The starting design is a helical minibinder of 94 residues, with this sequence: SKMKQILNRKRLRKFFQDEREDIIEYIEEEREDVDDEEAQELLDEILELLEEDDPDNYDEIFEKMEEYAGIVLGDDPESGIIFVLQIYQWIRNR

Its target is a DUF6924 domain-containing protein from Kitasatospora: MVRADFADPAAWRRLCEVMATPTGEGFLPVVVPVDDPAFDGLTVTDLTPRLPPHYSHPLLVVADRSTLADPELPLLAAYLRDPATPTVRVAAAALWSIENNLSIANLDFVDFVRSAGPDGVFRGF

The binder's fourth helix lies across the target's Phe27, Val30, Asn100 and Ile104, with binder Tyr88 hydrogen-bonding to target Glu99 and Ser103. The first helix covers Ile104 and Asn106 of the target and forms a salt bridge from Arg11 to target Asp108. The N-terminal loop adds backbone hydrogen bonds to target Asn106.

All structures and outcomes here come from comparing computed models of the complex, and none is measured. Each variant is compared with its parent, the best design up to that point.

Is the variant with M3W, Q5F, V84E and Y88V worth pursuing for binding? No, it is predicted to bind worse, and the model cannot place it reliably. The parent's Tyr88 touches target Val30, Asn100 and Ile104 while hydrogen-bonding to Glu99 and Ser103. Valine has neither that reach nor a hydroxyl, and Glu84 brings a charge near the target's nonpolar Ile104. Either could hurt, but the four replacements cannot be separated.

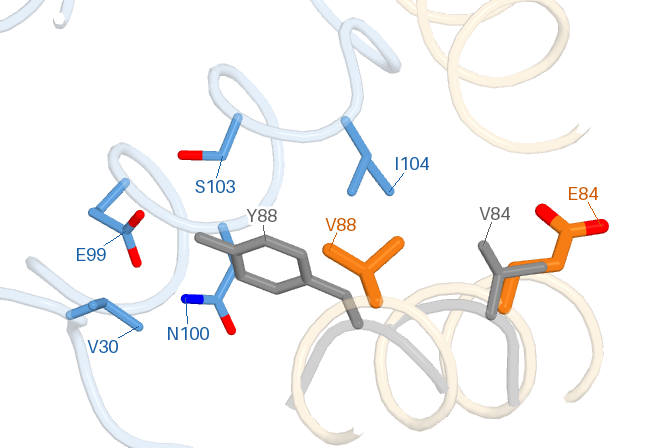
Y88V and V84E laid onto the parent's pose near target Glu99, Ser103 and Ile104, with old side chains gray, new ones orange and target residues blue. Throughout, dashed lines are the polar contacts of just the one model drawn; the text counts only contacts that most of the models share.

Is V84F alone a help, a hindrance or neither? A predicted hindrance, leaving no dependable binding arrangement. Binder Val84 only grazes target Ile104, and a larger hydrophobic group might seem a way to close the gap. The result suggests that there is too little room for a rigid ring.

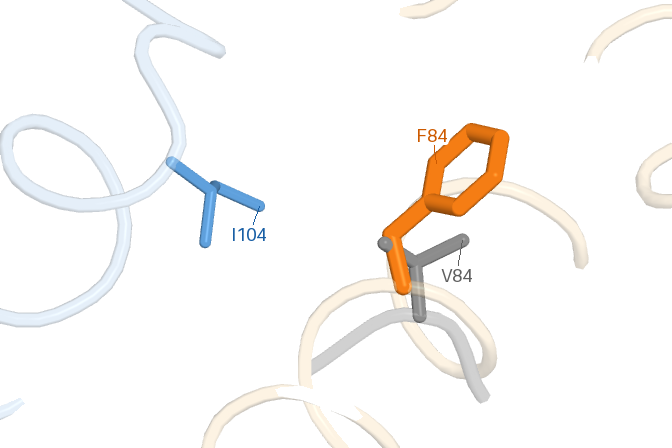
V84F beside target Ile104.

Does the variant with Q5E, R11Y and I82F retain less affinity than the parent? Yes, it is predicted to retain less, and its placement is uncertain. Tyrosine cannot reproduce Arg11's salt bridge to target Asp108. Glu5 also lacks the amide with which Gln5 bonds to target Asn101, and Phe82 adds bulk beside target Phe27. Any of these may contribute.

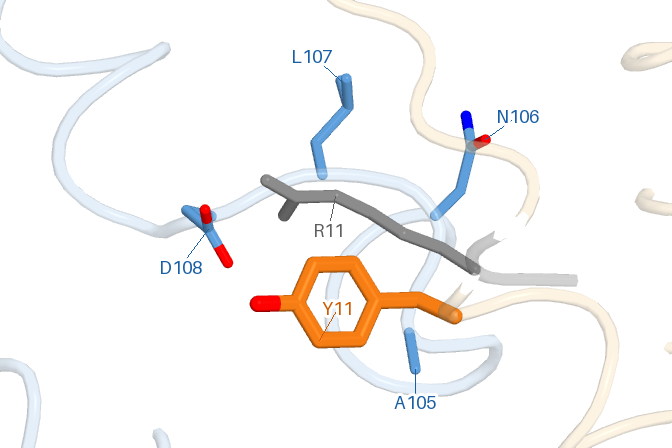
R11Y near target Ala105, Asn106, Leu107 and Asp108.

If we introduce Q89N, should we expect the binder to improve? Yes, a large improvement is expected. Like glutamine, Asn89 rests against target Phe27 and hydrogen-bonds to Asn100 and the backbone of Leu28. Elsewhere, binder Arg11 gains contact with target Ala105. An amide one carbon shorter may hold the same bonds with less freedom to move, though such similar contacts do not explain so large a gain. This variant becomes the parent.

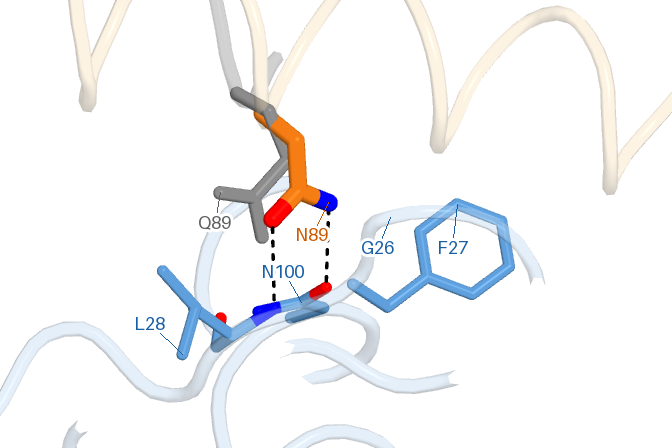
Q89N among target Gly26, Phe27, Leu28 and Asn100.

With K2Y, L12T and N89H, does binding drop? No, in the model it holds about steady. His89 keeps the bond to target Asn100 and lies against Phe27 and Leu28, but loses the backbone bond to Leu28. Thr12 only brushes target Ile104 and Asn106, which leucine covers, binder Met3 leaves target Phe125, and position 2 has no lasting contact either way. Gains and losses may cancel, and the parent stays.

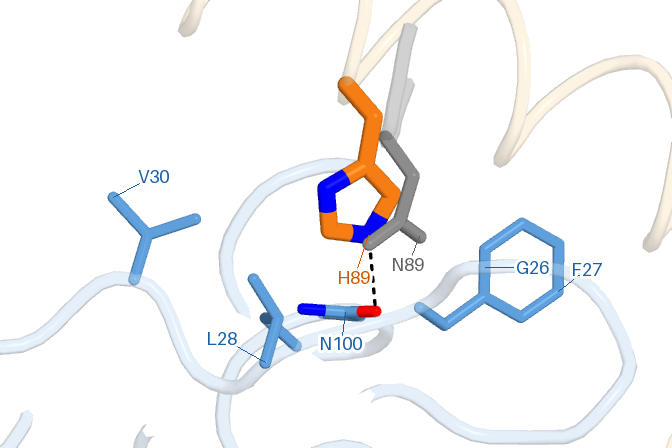
N89H near target Phe27, Leu28, Val30 and Asn100.

Is binding up, down or flat after Q5M? Up, by prediction. In the current parent, Gln5 no longer holds any steady contact, whereas Met5 settles against target Phe125. A flexible, nonpolar side chain suits an aromatic surface, which probably accounts for the gain. Met5 is carried forward.

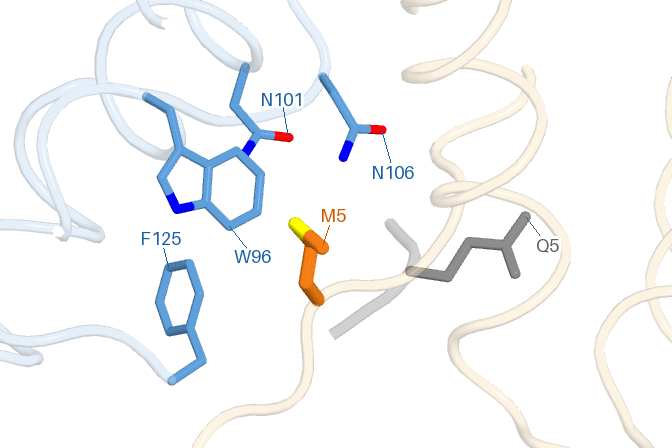
Q5M, with the old binder laid onto the new pose, near target Trp96, Asn101, Asn106 and Phe125.

Is the combination of F15L, I81N and L85I worth pursuing? No, its predicted binding is far worse, with no trustworthy fit to the target. In the parent, Phe15 and Leu85 both cover target Ile104, and Ile81 lies against target Asn106. Shrinking one hydrophobic side chain, reshaping another and making the third polar may undermine this patch, though no single replacement can be blamed.

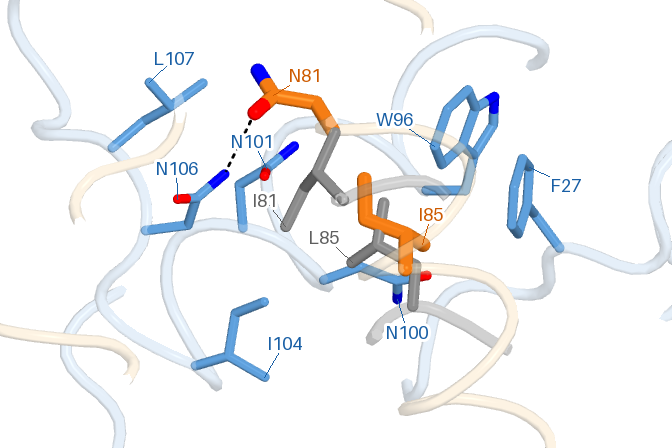
L85I and I81N near target Phe27, Asn100, Ile104 and Asn106.

What is the verdict on M3K: help, hindrance or neither? Neither, according to the model. Lys3 keeps methionine's contacts with target Asp111 and Phe125 and adds a salt bridge to Asp111. A charge pair on a loop open to water may gain little over the hydration it gives up. The parent keeps Met3.

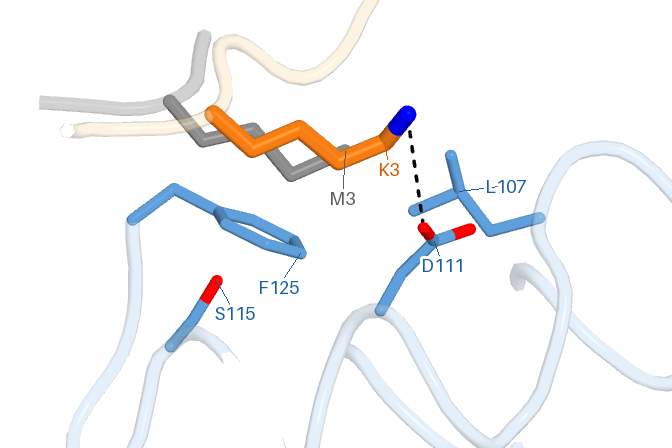
M3K near target Leu107, Asp111, Ser115 and Phe125.

Does the variant with N8Y, R11L and R92L hold less affinity than the parent? Yes, far less is predicted, and no convincing complex emerges. Leu11 cannot pair with target Asp108 as arginine does. Tyr8 puts a ring where the binder's backbone bonds to target Asn106, and Leu92 alters the contact with target Val30. Both variants lacking Arg11 fare poorly, which suggests that its charge matters without isolating it.

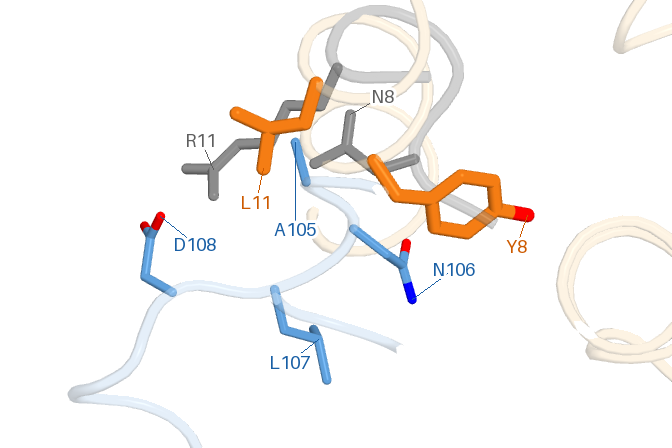
R11L and N8Y near target Ala105, Asn106 and Asp108.

Should we expect improvement from L85F, Q86M, Y88Q and R92F? No, expect a steep decline, with the binder's position left unresolved. All four alter the face of the fourth helix that meets target Phe27, Val30 and Ile104. Glutamine can form hydrogen bonds but lacks Tyr88's broad ring, while new rings at 85 and 92 may crowd the interface. Their individual shares are unknown.

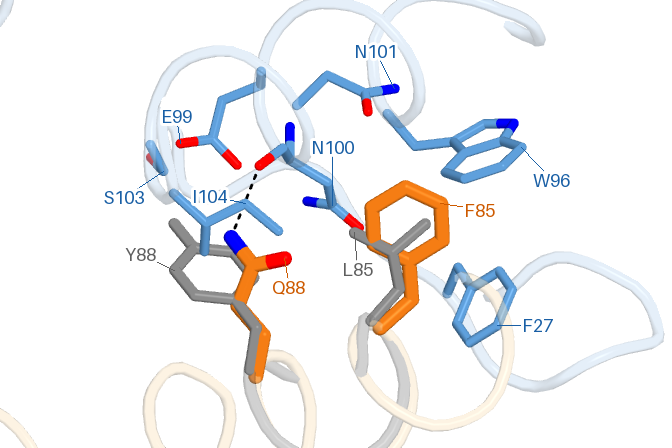
L85F and Y88Q near target Phe27, Glu99, Asn100, Ser103 and Ile104.

Judge I82L, L85I and R92V together: does binding drop? No, it is predicted to climb. Leu82 still meets target Phe27, and Val92 meets target Val30 with a compact nonpolar group in place of a long charged one. Ile85 keeps target Phe27 and Asn100 while trading Ile104 for Trp96. Better hydrophobic fit is a plausible reason, and all three are carried forward. Since Ile85 is acceptable here, the earlier loss with L85I more likely involved F15L or I81N.

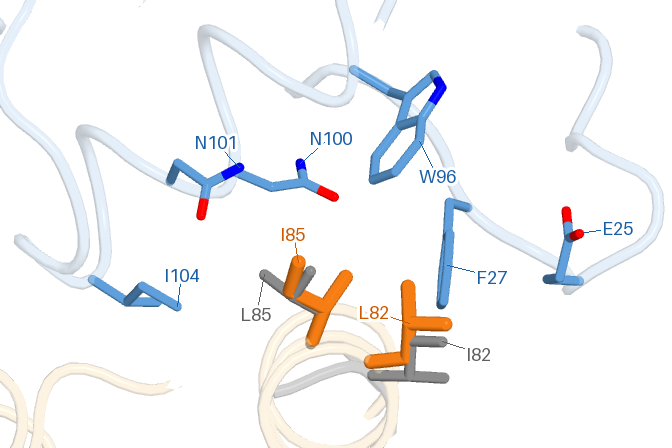
L85I and I82L near target Phe27, Trp96, Asn100 and Ile104.

Up, down or flat: binding after M5F, N8K, V84F and N89Y? Sharply down in the prediction, which finds no reliable way to seat the binder. V84F is already unfavorable alone in the starting design. Tyr89 may also be too large for the site where asparagine bonds to target Leu28 and Asn100. The effects of Phe5 and Lys8 cannot be read separately.

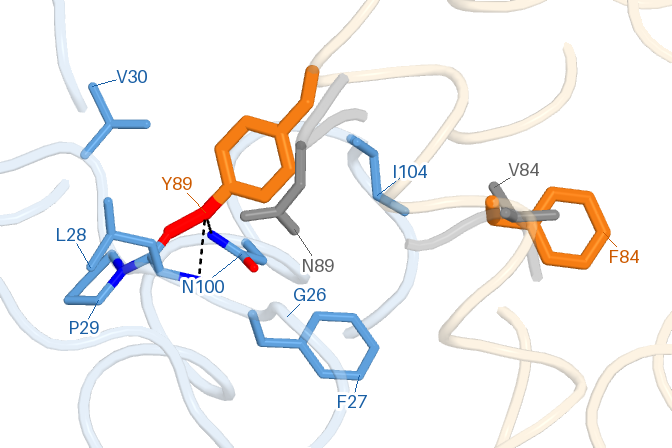
N89Y and V84F near target Phe27, Leu28, Asn100 and Ile104.

Is M3K worth pursuing in the present parent? Not for binding, which is predicted to be about unchanged. Lysine again forms a salt bridge with target Asp111 and touches Phe125, but gives up methionine's contact with target Leu107. The extra charge pair brings no net benefit, so Met3 remains.

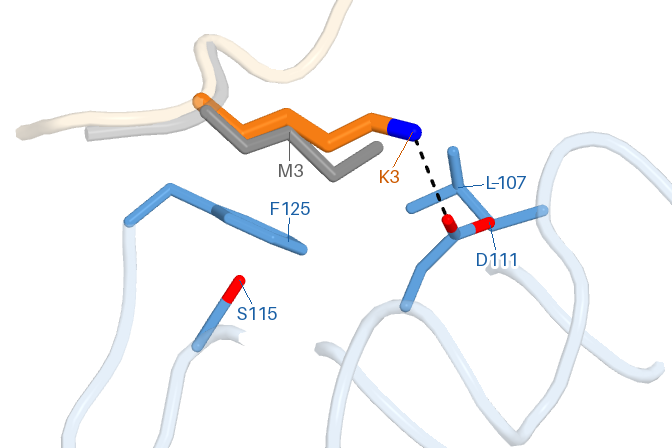
M3K beside target Leu107, Asp111 and Phe125.

Do M5Y, N8Q, L12H and L82M help, hinder or do neither? They are predicted to hinder greatly. Tyr5 loses target Phe125, Gln8 loses the backbone bond to target Asn106, and Met82 only skims target Phe27. Binder Met3 and Ile6 also lose their holds. His12 gains a bond to the backbone of target Ile104, and binder Val84 and Ile85 close in on that residue, but this apparently cannot offset the loosened N-terminal loop.

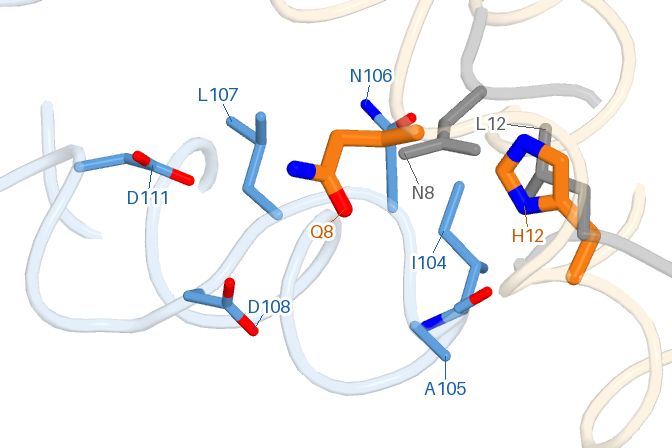
L12H and N8Q near target Ile104, Ala105, Asn106 and Asp108.

Does the variant with M5L, N8D, L82F and Q86N retain less affinity than the parent? Yes, the model gives it less. Leu5 touches target Leu107 as well as Phe125, Asp8 keeps the backbone bond to target Asn106, and Phe82 meets target Glu25 and Phe27. Binder Arg11 also gains contact with Asn106. Asn86 falls almost out of reach of Phe27, and Asp8 may be repelled by target Asp108, but the contacts do not clearly explain the decline.

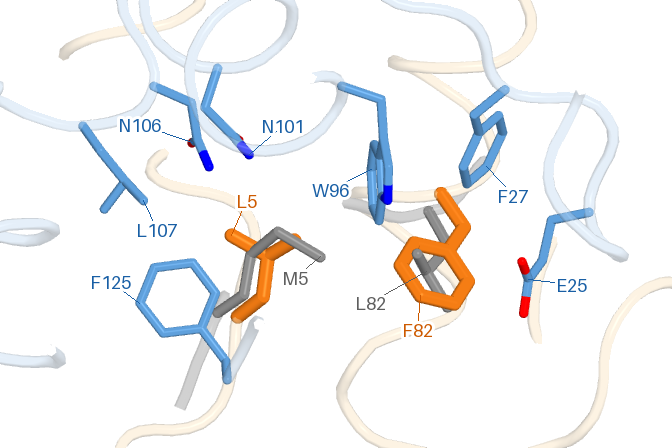
M5L and L82F near target Glu25, Phe27, Leu107 and Phe125.

If we introduce K4H, I6P, L73F and N93R, should the binder improve? Yes, improvement is expected. Pro6 keeps the backbone bond to target Asn106, adds contact with Leu107 and may stiffen the loop. Where Asn93 only grazes target Leu28, the longer Arg93 lies against it and bonds to the backbone of Gly26. His4 and Phe73 make no lasting target contact, and binder Met3 loses target Asp111. The credit cannot be divided, and all four pass into the new parent.

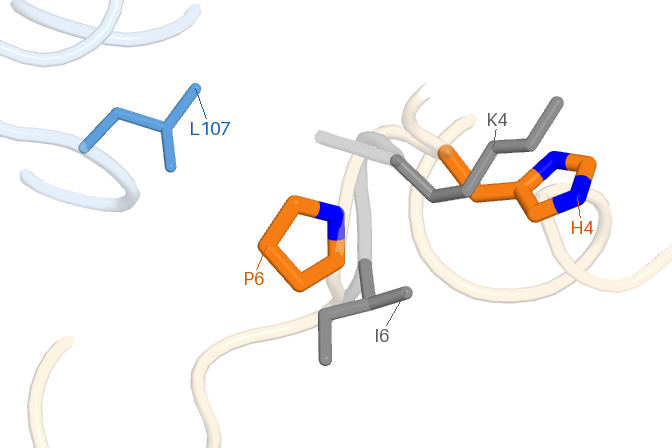
I6P and K4H near target Leu107.

Does binding drop with A69G? Yes, the predicted drop is large, although position 69, in the binder's third helix, touches the target in neither design. Binder Pro6 loses target Asn106 and Leu107, and Ile81 loses Asn106, while Ile85 picks up target Asn101. Glycine removes a methyl group and favors helices less than alanine does, so it may unsettle the fold that positions these residues. Ala69 stays.

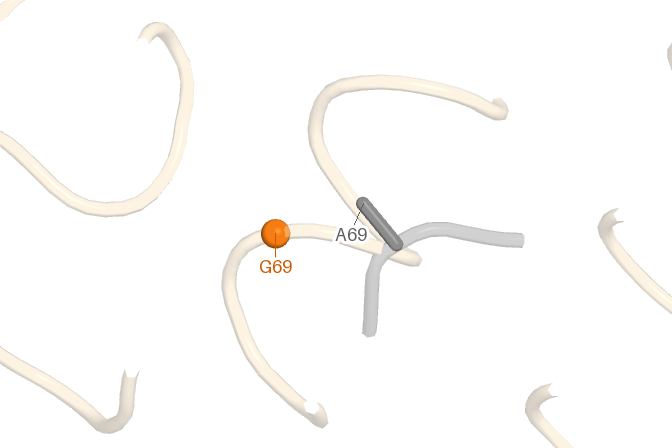
A69G, with no target residue close enough to be drawn.

Is binding up, down or flat after M5R? Far down, as modelled. Arg5 finds no stable partner where methionine rests on target Phe125, and neighboring Pro6 loses both its bond to target Asn106 and its contact with Leu107. The charged group probably prefers water and draws the loop away, which agrees with methionine's advantage over polar glutamine. Met5 stays.

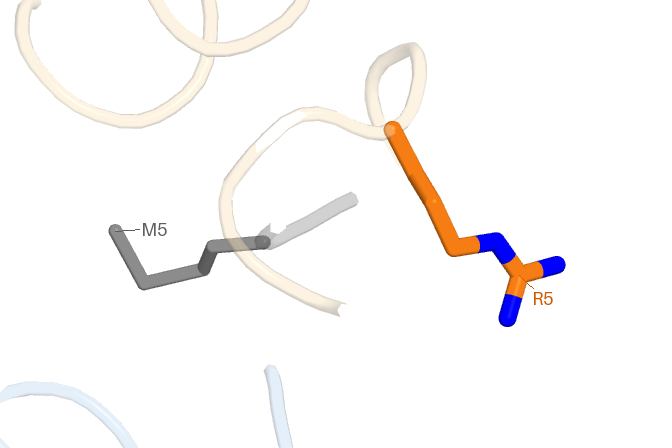
M5R, with the old binder laid onto the new pose and no target residue close enough to be drawn.

Is L47I worth pursuing? Not for binding, which comes out about the same in the model. Position 47, in the binder's second helix, contacts the target with neither side chain. Exchanging two hydrophobic residues of equal size presumably leaves the fold intact, and the parent is kept.

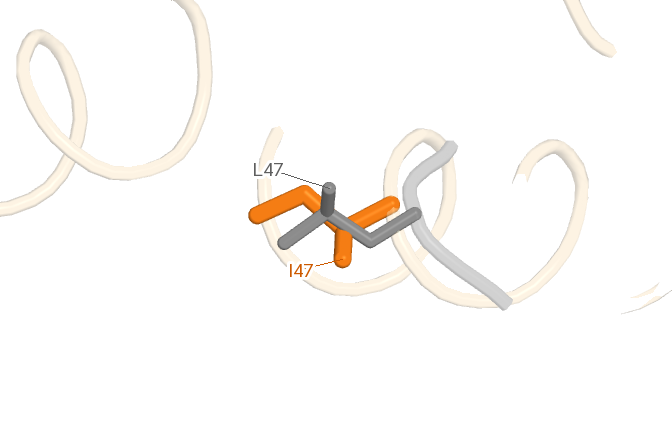
L47I, with no target residue close enough to be drawn.

The best design carries K4H, Q5M, I6P, L73F, I82L, L85I, Q89N, R92V and N93R. It is predicted to bind far better than the starting design, through a confidently modelled interface.

Its sequence is: SKMHMPLNRKRLRKFFQDEREDIIEYIEEEREDVDDEEAQELLDEILELLEEDDPDNYDEIFEKMEEYAGIVFGDDPESGILFVIQIYNWIVRR

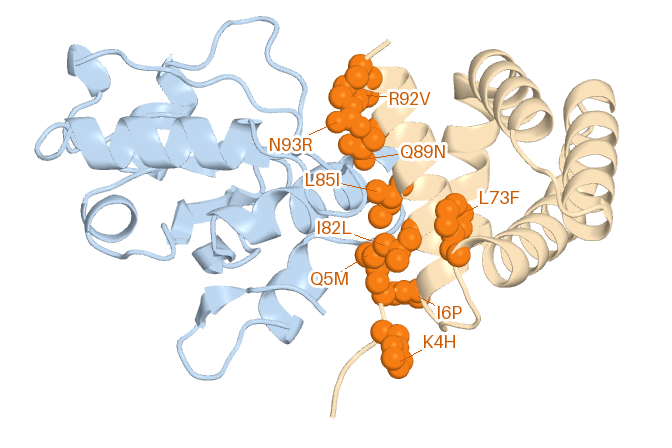
The final complex, with the target pale blue, the binder pale orange and side chains that differ from the start shown as orange spheres.

The predictions favor a binder that covers the target's hydrophobic surface with modestly sized side chains and meets the polar groups around it. On the fourth helix, that means Leu82 and Ile85 against target Phe27, Val92 against Val30, and a short amide at 89 bonding to Asn100 and the Leu28 backbone. Tyr88 supplies a ring and a hydroxyl for target Glu99 and Ser103, and Arg93 reaches the Gly26 backbone. Binder Leu12, Phe15 and Ile81 cover target Ile104 and Asn106, and Arg11 pairs with Asp108. Of these, only position 89 is tested alone.

In the N-terminal loop, the predictions favor a flexible hydrophobic residue at 5 against target Phe125, with the backbones of Pro6 and Asn8 bonded to target Asn106. A salt bridge from position 3 adds nothing evident. They argue against arginine at 5, phenylalanine at 84 and glycine at 69, and, less directly, against giving up Arg11 or Tyr88.